Nanobody substitutions against a Bacteroidota transposase

The target is a transposase from Bacteroidota, possibly a single domain of it: MSLQKQGISLNKLRRYQLILELYHRHKTEDIADAVVLRKYIYPVYPISRTTLWTILTTPVNKELRELETQINQQQQLFS

The starting binder is a nanobody, numbered sequentially along its chain as the target is: EVQLVESGGGQVETGGSLRLSCQASGSIDDLNIIAWFRQRPGKEREFVATILTGIDLLTYGSSVKGRFTISRDNAKSTVYLQMNSLKPEDTAVYYCYAAEGIRYSWGQGTQVTVSS

Co-folded model of the target and the binder:
């Protein structure tokens, strides 16, 4: 993966973490995901319901660790 | 499913300090969000502080910012809330919260009482 693609992927995963924080800050057992999205997420991050579902089902920490491993291995090769 | 147990609550005078602990039953390395919430008497449960573990970003509710500090120790699978300059309005049951994607867990809560 190129350095440009690693930077894009890292920024996407960091954005997902911020959206997850907003979701979990406001989600209670009594509030539907559509309400959380409309009232609390969309005004800050104008994403679709499909995108929210993608974020909720993405293994973000696993993907971050894999990306960080790739970056560290590249840095060791050029050190 | 991670199980969470809070401790460290109690009574303290206005201006005092307490440190809450939240012990997780397993590793906290893969959790996206680790957080503290509280429920004040007669109020809805409210956000206090979070850690976004992937980027180590800390976020605080406006009423506690500058006074409370969230932290973690991954080796001990433990999350902390250092509460300084406590006020009577901080009296609440404090809950630990953890989530990985759509899955989440709540602790049973620990009572903090701040006397005037």
């Amino acid at each position: 993966m190129s350095l440009q693609k690693q930077g894009i992927s890292l920024n996407k995963l960091r954005r997902y973490q911020l959206i997850l924080e907003l979701y979990h800050r406001h989600k209670t057992e009594d509030i539907a995901d559509a309400v959380v999205l409309r009232k609390y997420i969309y005004p800050v991050y104008p994403i679709s319901r499909t995108t929210l579902w993608t974020i909720l089902t993405t293994p973000v920490n696993k993907e971050l660790r894999e990306l960080e491993t790739q970056i560290n291995q590249q840095q060791q090769l050029f050190s | 499913e991670v199980q969470l147990v809070e401790s460290g609550g109690g009574q303290v005078e206005t201006g005092g300090s307490l440190r809450l602990s939240c012990q997780a039953s397993g590793s906290i390395d893969d959790l996206n969000i680790i957080a503290w919430f509280r429920q004040r008497p007669g109020k809805e449960r409210e956000f206090v502080a979070t850690i976004l573990t992937g980027i180590d970003l800390l976020t605080y509710g406006s009423s506690v910012k500058g006074r409370f500090t969230i932290s973690r120790d991954n080796a001990k699978s433990t999350v902390y809330l250092q509460m300084n300059s406590l006020k009577p309005e901080d009296t609440a049951v404090y809950y630990c919260y953890a989530a990985e994607g759509i899955r989440y867990s709540w602790g049973q809560g620990t009572q903090v009482t701040v006397s005037s």

All structures and binding effects here are computed, not measured.

Q: In the opening trial, is the Y104P variant predicted to bind worse than the incumbent, the best design so far?

A: Yes, it is worse, and the complex cannot be modelled reliably. The binder's Tyr104, in CDR3, has no stable contact with the target, so contacts do not explain this. Proline restricts the backbone and may distort the loop.

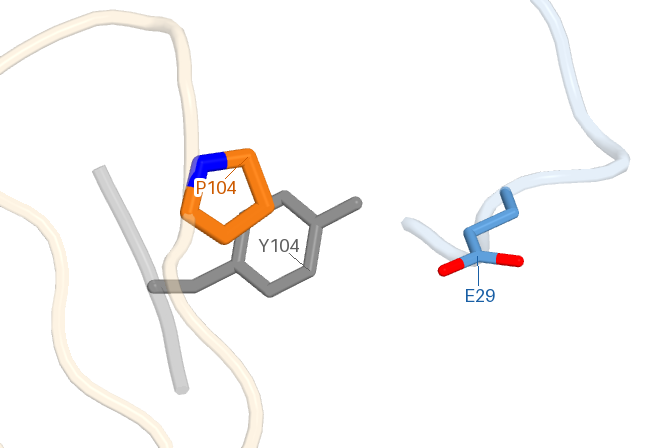
Y104P near the target's Glu29, with the old side chain gray, the new one orange and target residues blue. Throughout, dashed lines are the polar contacts of just the one model drawn; the text goes by what most predictions agree on, which may be fewer bonds.

Q: Does Y97T strengthen or weaken the predicted complex?

A: It weakens it. The binder's Tyr97, in CDR3, lies against the target's His24 and hydrogen-bonds to it. With threonine, the binder's placement becomes uncertain. Its hydroxyl probably falls short of His24, and it offers no ring.

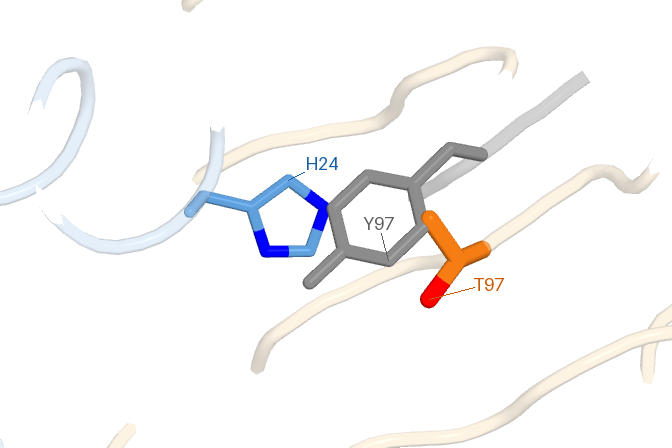
Y97T beside the target's His24.

Q: What is the predicted binding outcome of L31F + T50F?

A: No meaningful shift, so the incumbent stays. In CDR1, Leu31 makes a backbone hydrogen bond to the target's Asn61, which Phe31 only grazes. In CDR2, Thr50 hydrogen-bonds to the target's Glu21, whereas Phe50 rests against Glu21 and Arg25. The added packing may offset the lost bonds.

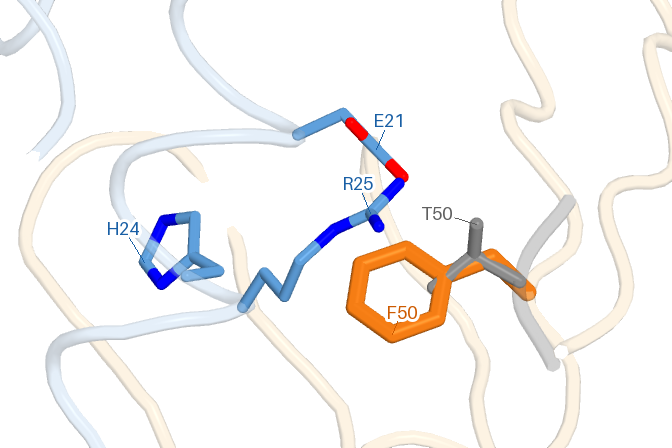
T50F with the target's Glu21, His24 and Arg25.

Q: Is N32Q + T50R expected to reduce the binder's hold on the target?

A: Yes, the hold is reduced, and no dependable arrangement emerges. The binder's Asn32, in CDR1, touches the target's Leu20 and hydrogen-bonds to Asn61, while Thr50 bonds to Glu21. Longer side chains may upset these bonds, though either substitution could be responsible.

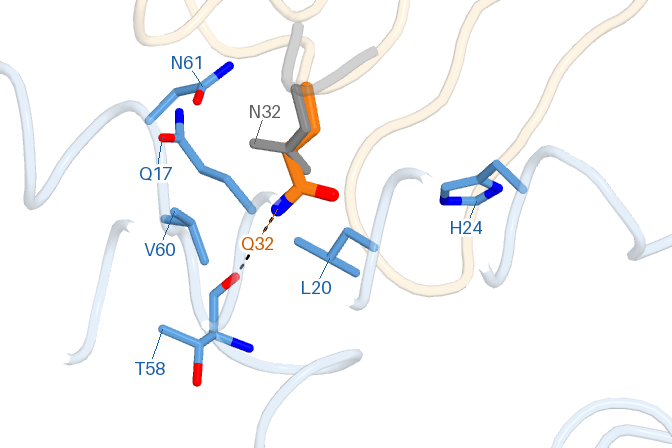
N32Q with target residues including Leu20, Val60 and Asn61.

Q: Is the Y97L variant predicted to bind worse than the incumbent?

A: Yes, it is worse, with no trustworthy model of the complex. Leucine keeps some of Tyr97's hydrophobic bulk but cannot hydrogen-bond to the target's His24. Taken with the threonine result, this suggests the site needs both ring and hydroxyl.

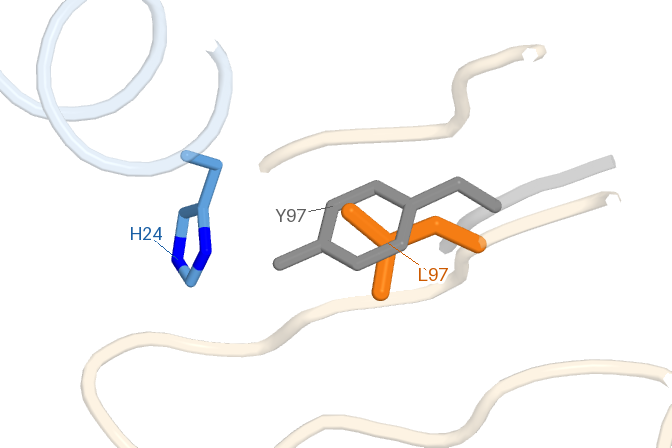
Y97L beside the target's His24.

Q: Does L52R strengthen or weaken the modelled complex?

A: It weakens it, leaving the binding position unresolved. The binder's Leu52, in CDR2, nestles against Gln17, Leu18 and Glu21 on a target helix. Arginine might seem a partner for Glu21, but it is probably too long and polar for this spot.

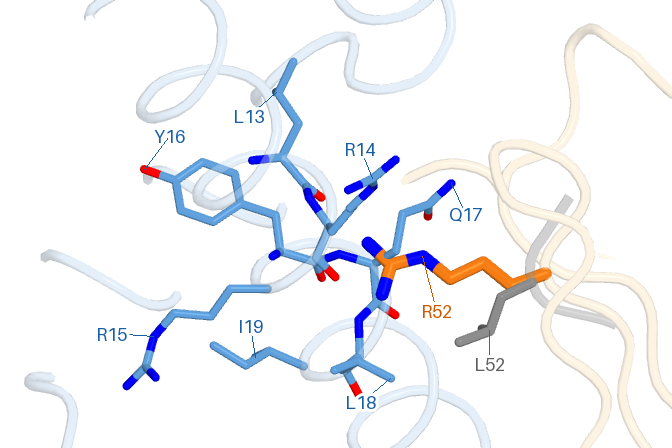
L52R laid onto the incumbent's pose, with target residues including Arg14, Gln17 and Leu18.

Q: What is the expected binding outcome of N32D + G54T?

A: No meaningful shift, and neither is kept. Like Asn32, the binder's Asp32 touches the target's Leu20, and it hydrogen-bonds to Asn61's backbone. In CDR2, Gly54 only brushes the target's Gln17 and Asn61, while Thr54 bonds to both and meets Leu64. The binder's Asp29 gains a backbone bond to the target's Arg65, but Ile55 leaves the target's Arg14. Extra contacts need not improve the prediction.

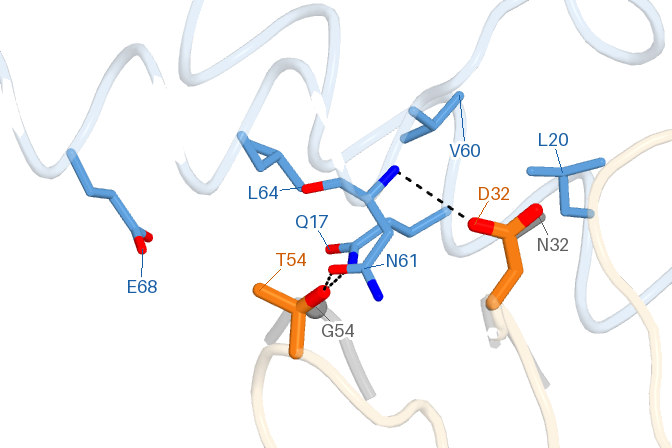
N32D + G54T with target residues including Gln17, Leu20, Asn61 and Leu64.

Q: Is I33R predicted to loosen the binder's hold?

A: Yes, the hold is reduced, and the variant cannot be placed with confidence. The binder's Ile33, in CDR1, sits against the target's Leu20, Glu21 and His24. A positive charge may be costly to bury there, especially near the target's Arg25.

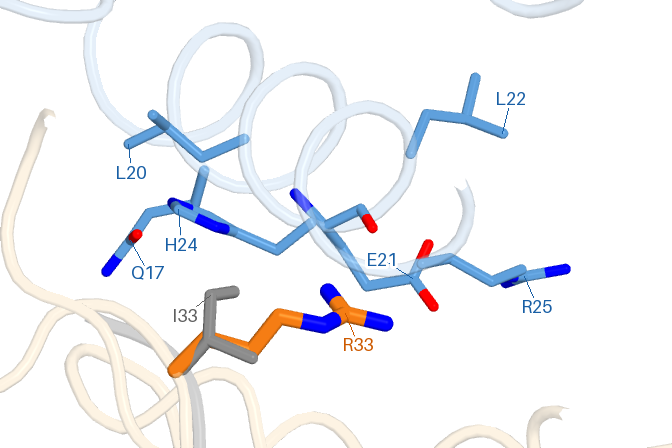
I33R laid onto the incumbent's pose, with target residues including Leu20, Glu21, His24 and Arg25.

Q: Is the Y104W variant expected to bind worse than the incumbent?

A: Yes, it is worse, and its docking is uncertain. Again, no steady contact accounts for it. Since even another aromatic residue fares poorly, the binder's Tyr104 may help shape CDR3.

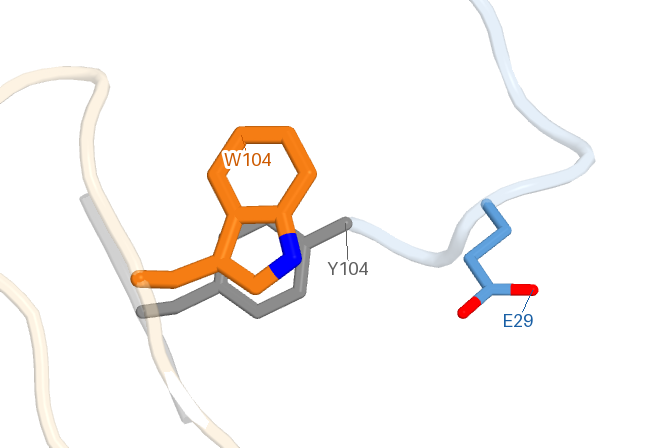
Y104W near the target's Glu29.

Q: Does D30E + T53L strengthen or weaken the predicted complex?

A: It strengthens it, and this variant becomes the incumbent. In CDR1, Glu30 keeps Asp30's salt bridge to the target's Arg65 but drops its backbone bond to Asn61. In CDR2, Thr53's hydrogen bond to Asn61 gives way to a bond from Leu53's backbone to the target's Gln17. The binder also loses Asn32's bond to Asn61, Leu52's contact with Leu18 and Ile55's with Arg14. These contacts do not explain the gain, and neither substitution can be credited alone.

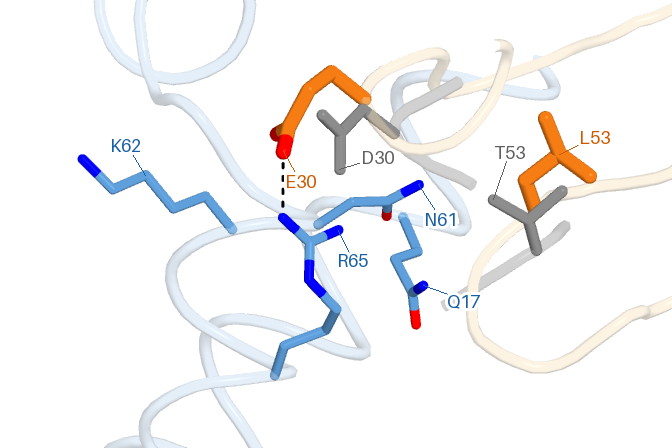
D30E + T53L with the target's Gln17, Asn61, Lys62 and Arg65.

Q: What is the predicted binding outcome of I33R + Y97K?

A: A large reduction, with no reliable complex. In the new incumbent, Ile33 touches the target's Glu21 and Tyr97 still engages His24. The variant replaces both with flexible, positive side chains near the target's Arg25 and Lys27, where repulsion may add to the loss of packing.

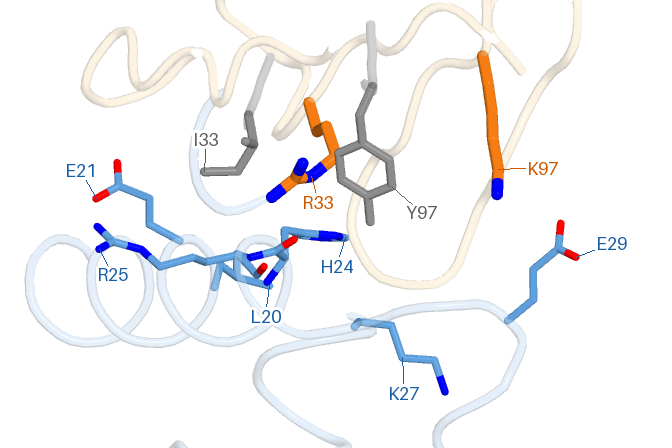
I33R + Y97K with target residues including Glu21, His24, Arg25 and Lys27.

Q: Is I55Q + Y97T expected to reduce the binder's hold?

A: Yes, the hold is greatly reduced, and the binder's position is unclear. Ile55, in CDR2, lies against the target's Gln17, and glutamine makes that spot polar. However, Y97T has already done harm alone, so this trial says little about position 55.

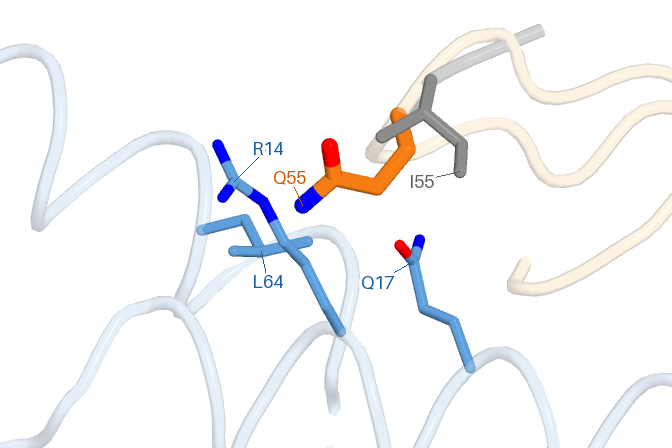
I55Q with the target's Arg14, Gln17 and Leu64.

Q: Is the L52Y variant predicted to bind worse than the incumbent?

A: Yes, it is far worse, and no convincing fit appears. The binder's Leu52 now rests on the target's Gln17 and Glu21. Tyrosine, like arginine, is larger and ends in a polar group, suggesting a snug site suited to a compact hydrophobic residue.

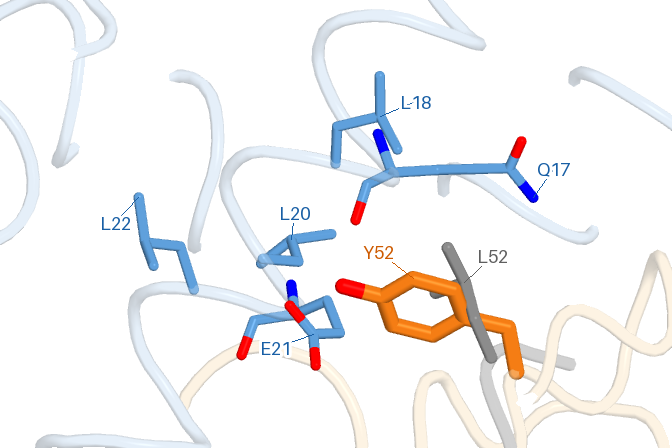
L52Y laid onto the incumbent's pose, with target residues including Gln17, Leu18 and Glu21.

Q: Does N32L + I33K strengthen or weaken the modelled complex?

A: It weakens it sharply, leaving the orientation in doubt. The binder's Asn32 touches the target's Leu20, and Ile33 touches Glu21. Leucine removes a polar group at 32, and lysine echoes arginine's charge at 33. The charge is a plausible cause, but this trial cannot separate the two.

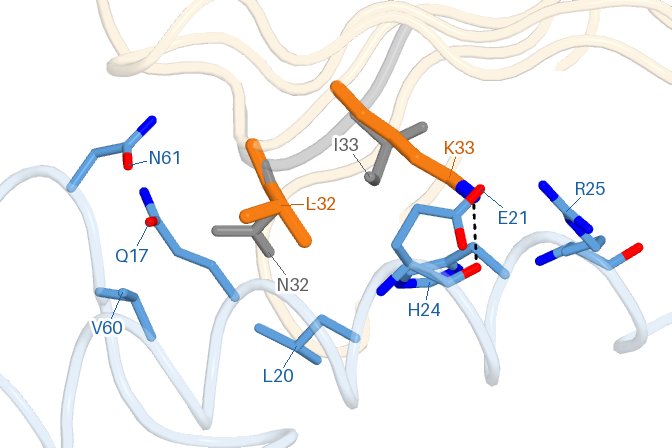
N32L + I33K with target residues including Leu20, Glu21, His24 and Asn61.

Q: What is the expected binding outcome of L53V?

A: No meaningful shift, so Leu53 stays. Both residues hydrogen-bond to the target's Gln17 through the binder's backbone, which probably explains why a smaller side chain matters little.

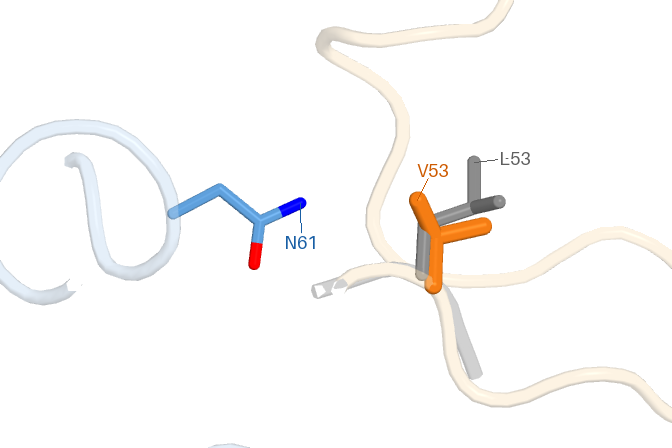
L53V near the target's Asn61.

Q: Is Y97T alone predicted to loosen the current incumbent's hold?

A: Yes, the hold is greatly reduced, again without a credible arrangement. The binder's Tyr97 still lies against and bonds to the target's His24, and D30E + T53L does not appear to make that pairing dispensable.

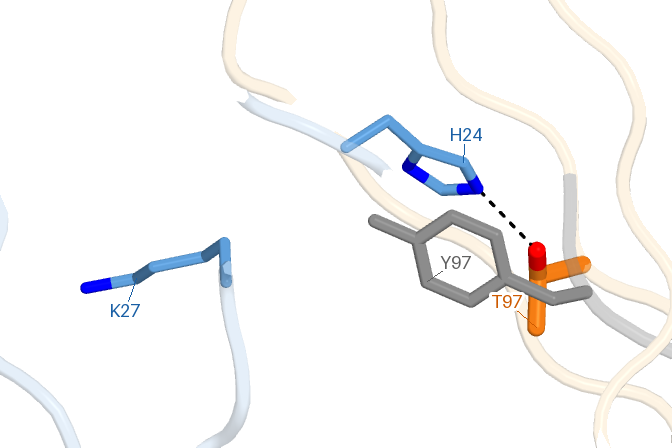
Y97T with the target's His24 and Lys27.

Q: Is the G101T variant expected to bind worse than the incumbent?

A: Yes, it is far worse, and the model cannot settle its placement. The binder's Gly101, in CDR3, makes a backbone hydrogen bond to the target's His24. Threonine branches right beside the backbone and may disturb the loop shape behind that bond.

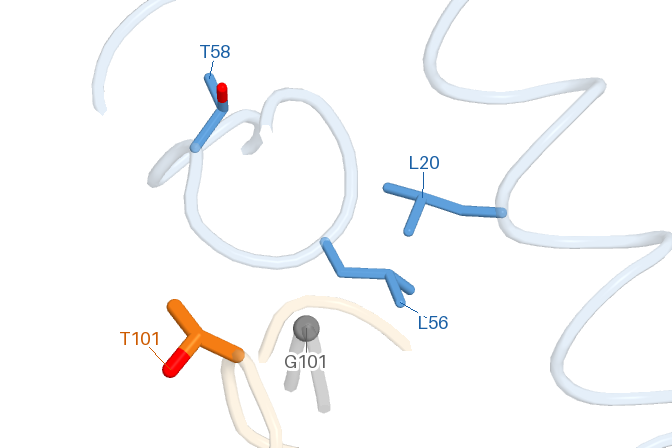
G101T with the target's Leu20, Leu56 and Thr58.

Q: Does I33Y strengthen or weaken the predicted complex?

A: It strengthens it and joins the incumbent. Where the binder's Ile33 touches only the target's Glu21, Tyr33 covers His24 too. A broad, uncharged ring seems to suit this helix face better than arginine or lysine.

Other contacts shift. The binder's Asp29 moves against the target's Arg65 and takes over the salt bridge from Glu30, and Asn32 bonds to the backbone of the target's Thr58. Hydrogen bonds from the binder's Thr50 to Glu21 and Gly101 to His24 are lost.

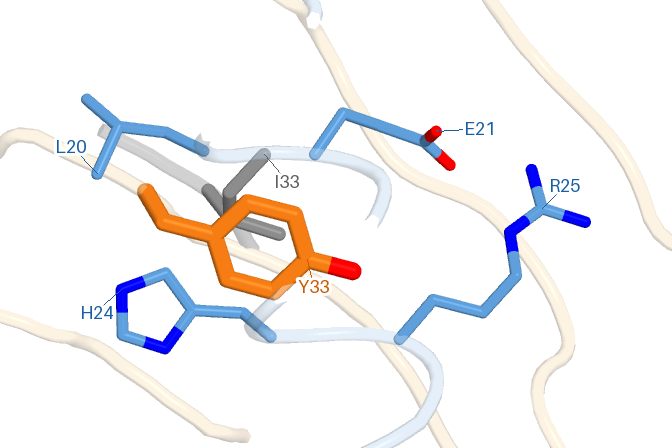
I33Y with the target's Leu20, Glu21, His24 and Arg25.

Q: What is the predicted binding outcome of G101L?

A: An improvement, and it is kept. The binder's Gly101 now only skims the target's Leu56, whereas Leu101 reaches Thr58 and Pro59 in a target loop, probably adding useful hydrophobic contact. Leucine branches farther from the backbone than threonine, and it arrives after the bond to His24 has gone. Either difference could explain their opposite outcomes.

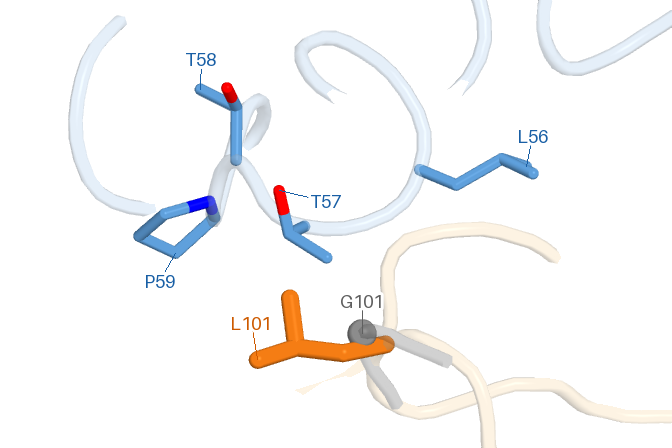
G101L with the target's Leu56, Thr57, Thr58 and Pro59.

The best design carries D30E + I33Y + T53L + G101L and is predicted to bind far better than the start, with moderate confidence in its interface: EVQLVESGGGQVETGGSLRLSCQASGSIDELNYIAWFRQRPGKEREFVATILLGIDLLTYGSSVKGRFTISRDNAKSTVYLQMNSLKPEDTAVYYCYAAELIRYSWGQGTQVTVSS

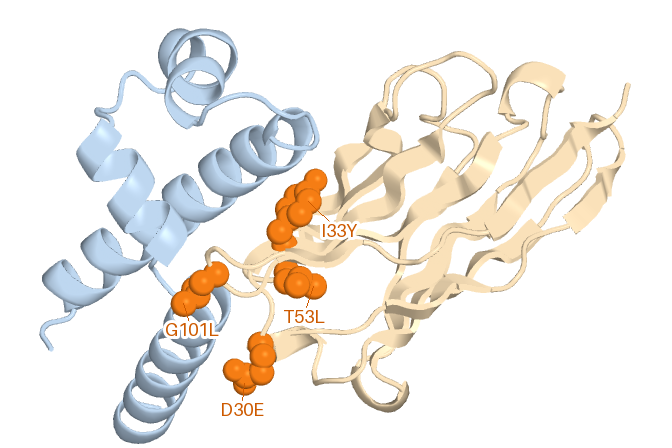
The final complex, with the target pale blue, the binder pale orange and side chains that differ from the start as orange spheres.

The predictions favor uncharged packing along the target helix from Gln17 to Arg25. The binder's Tyr97 lies against and bonds to His24, and every variant replacing it fares worse. Position 33 favors an aromatic ring over Glu21 and His24, and position 52 a compact leucine against Gln17 and Glu21. The framework's Phe37 and Phe47 meet the target's Arg25.

Farther along the target, the models favor an acidic CDR1 residue facing Arg65, finally Glu30, and a small polar residue at 32 bonding to the backbone from Thr58 to Asn61. With Tyr33 present, position 101 favors leucine against the target's Thr58 and Pro59, while the binder's Ile102 meets Trp53 and Thr57. Position 53 accepts leucine or valine.

The predictions argue against positive charge at binder position 33, larger polar side chains at 52, threonine at 101, and replacing Tyr97 or Tyr104, even though Tyr104 makes no steady contact with the target.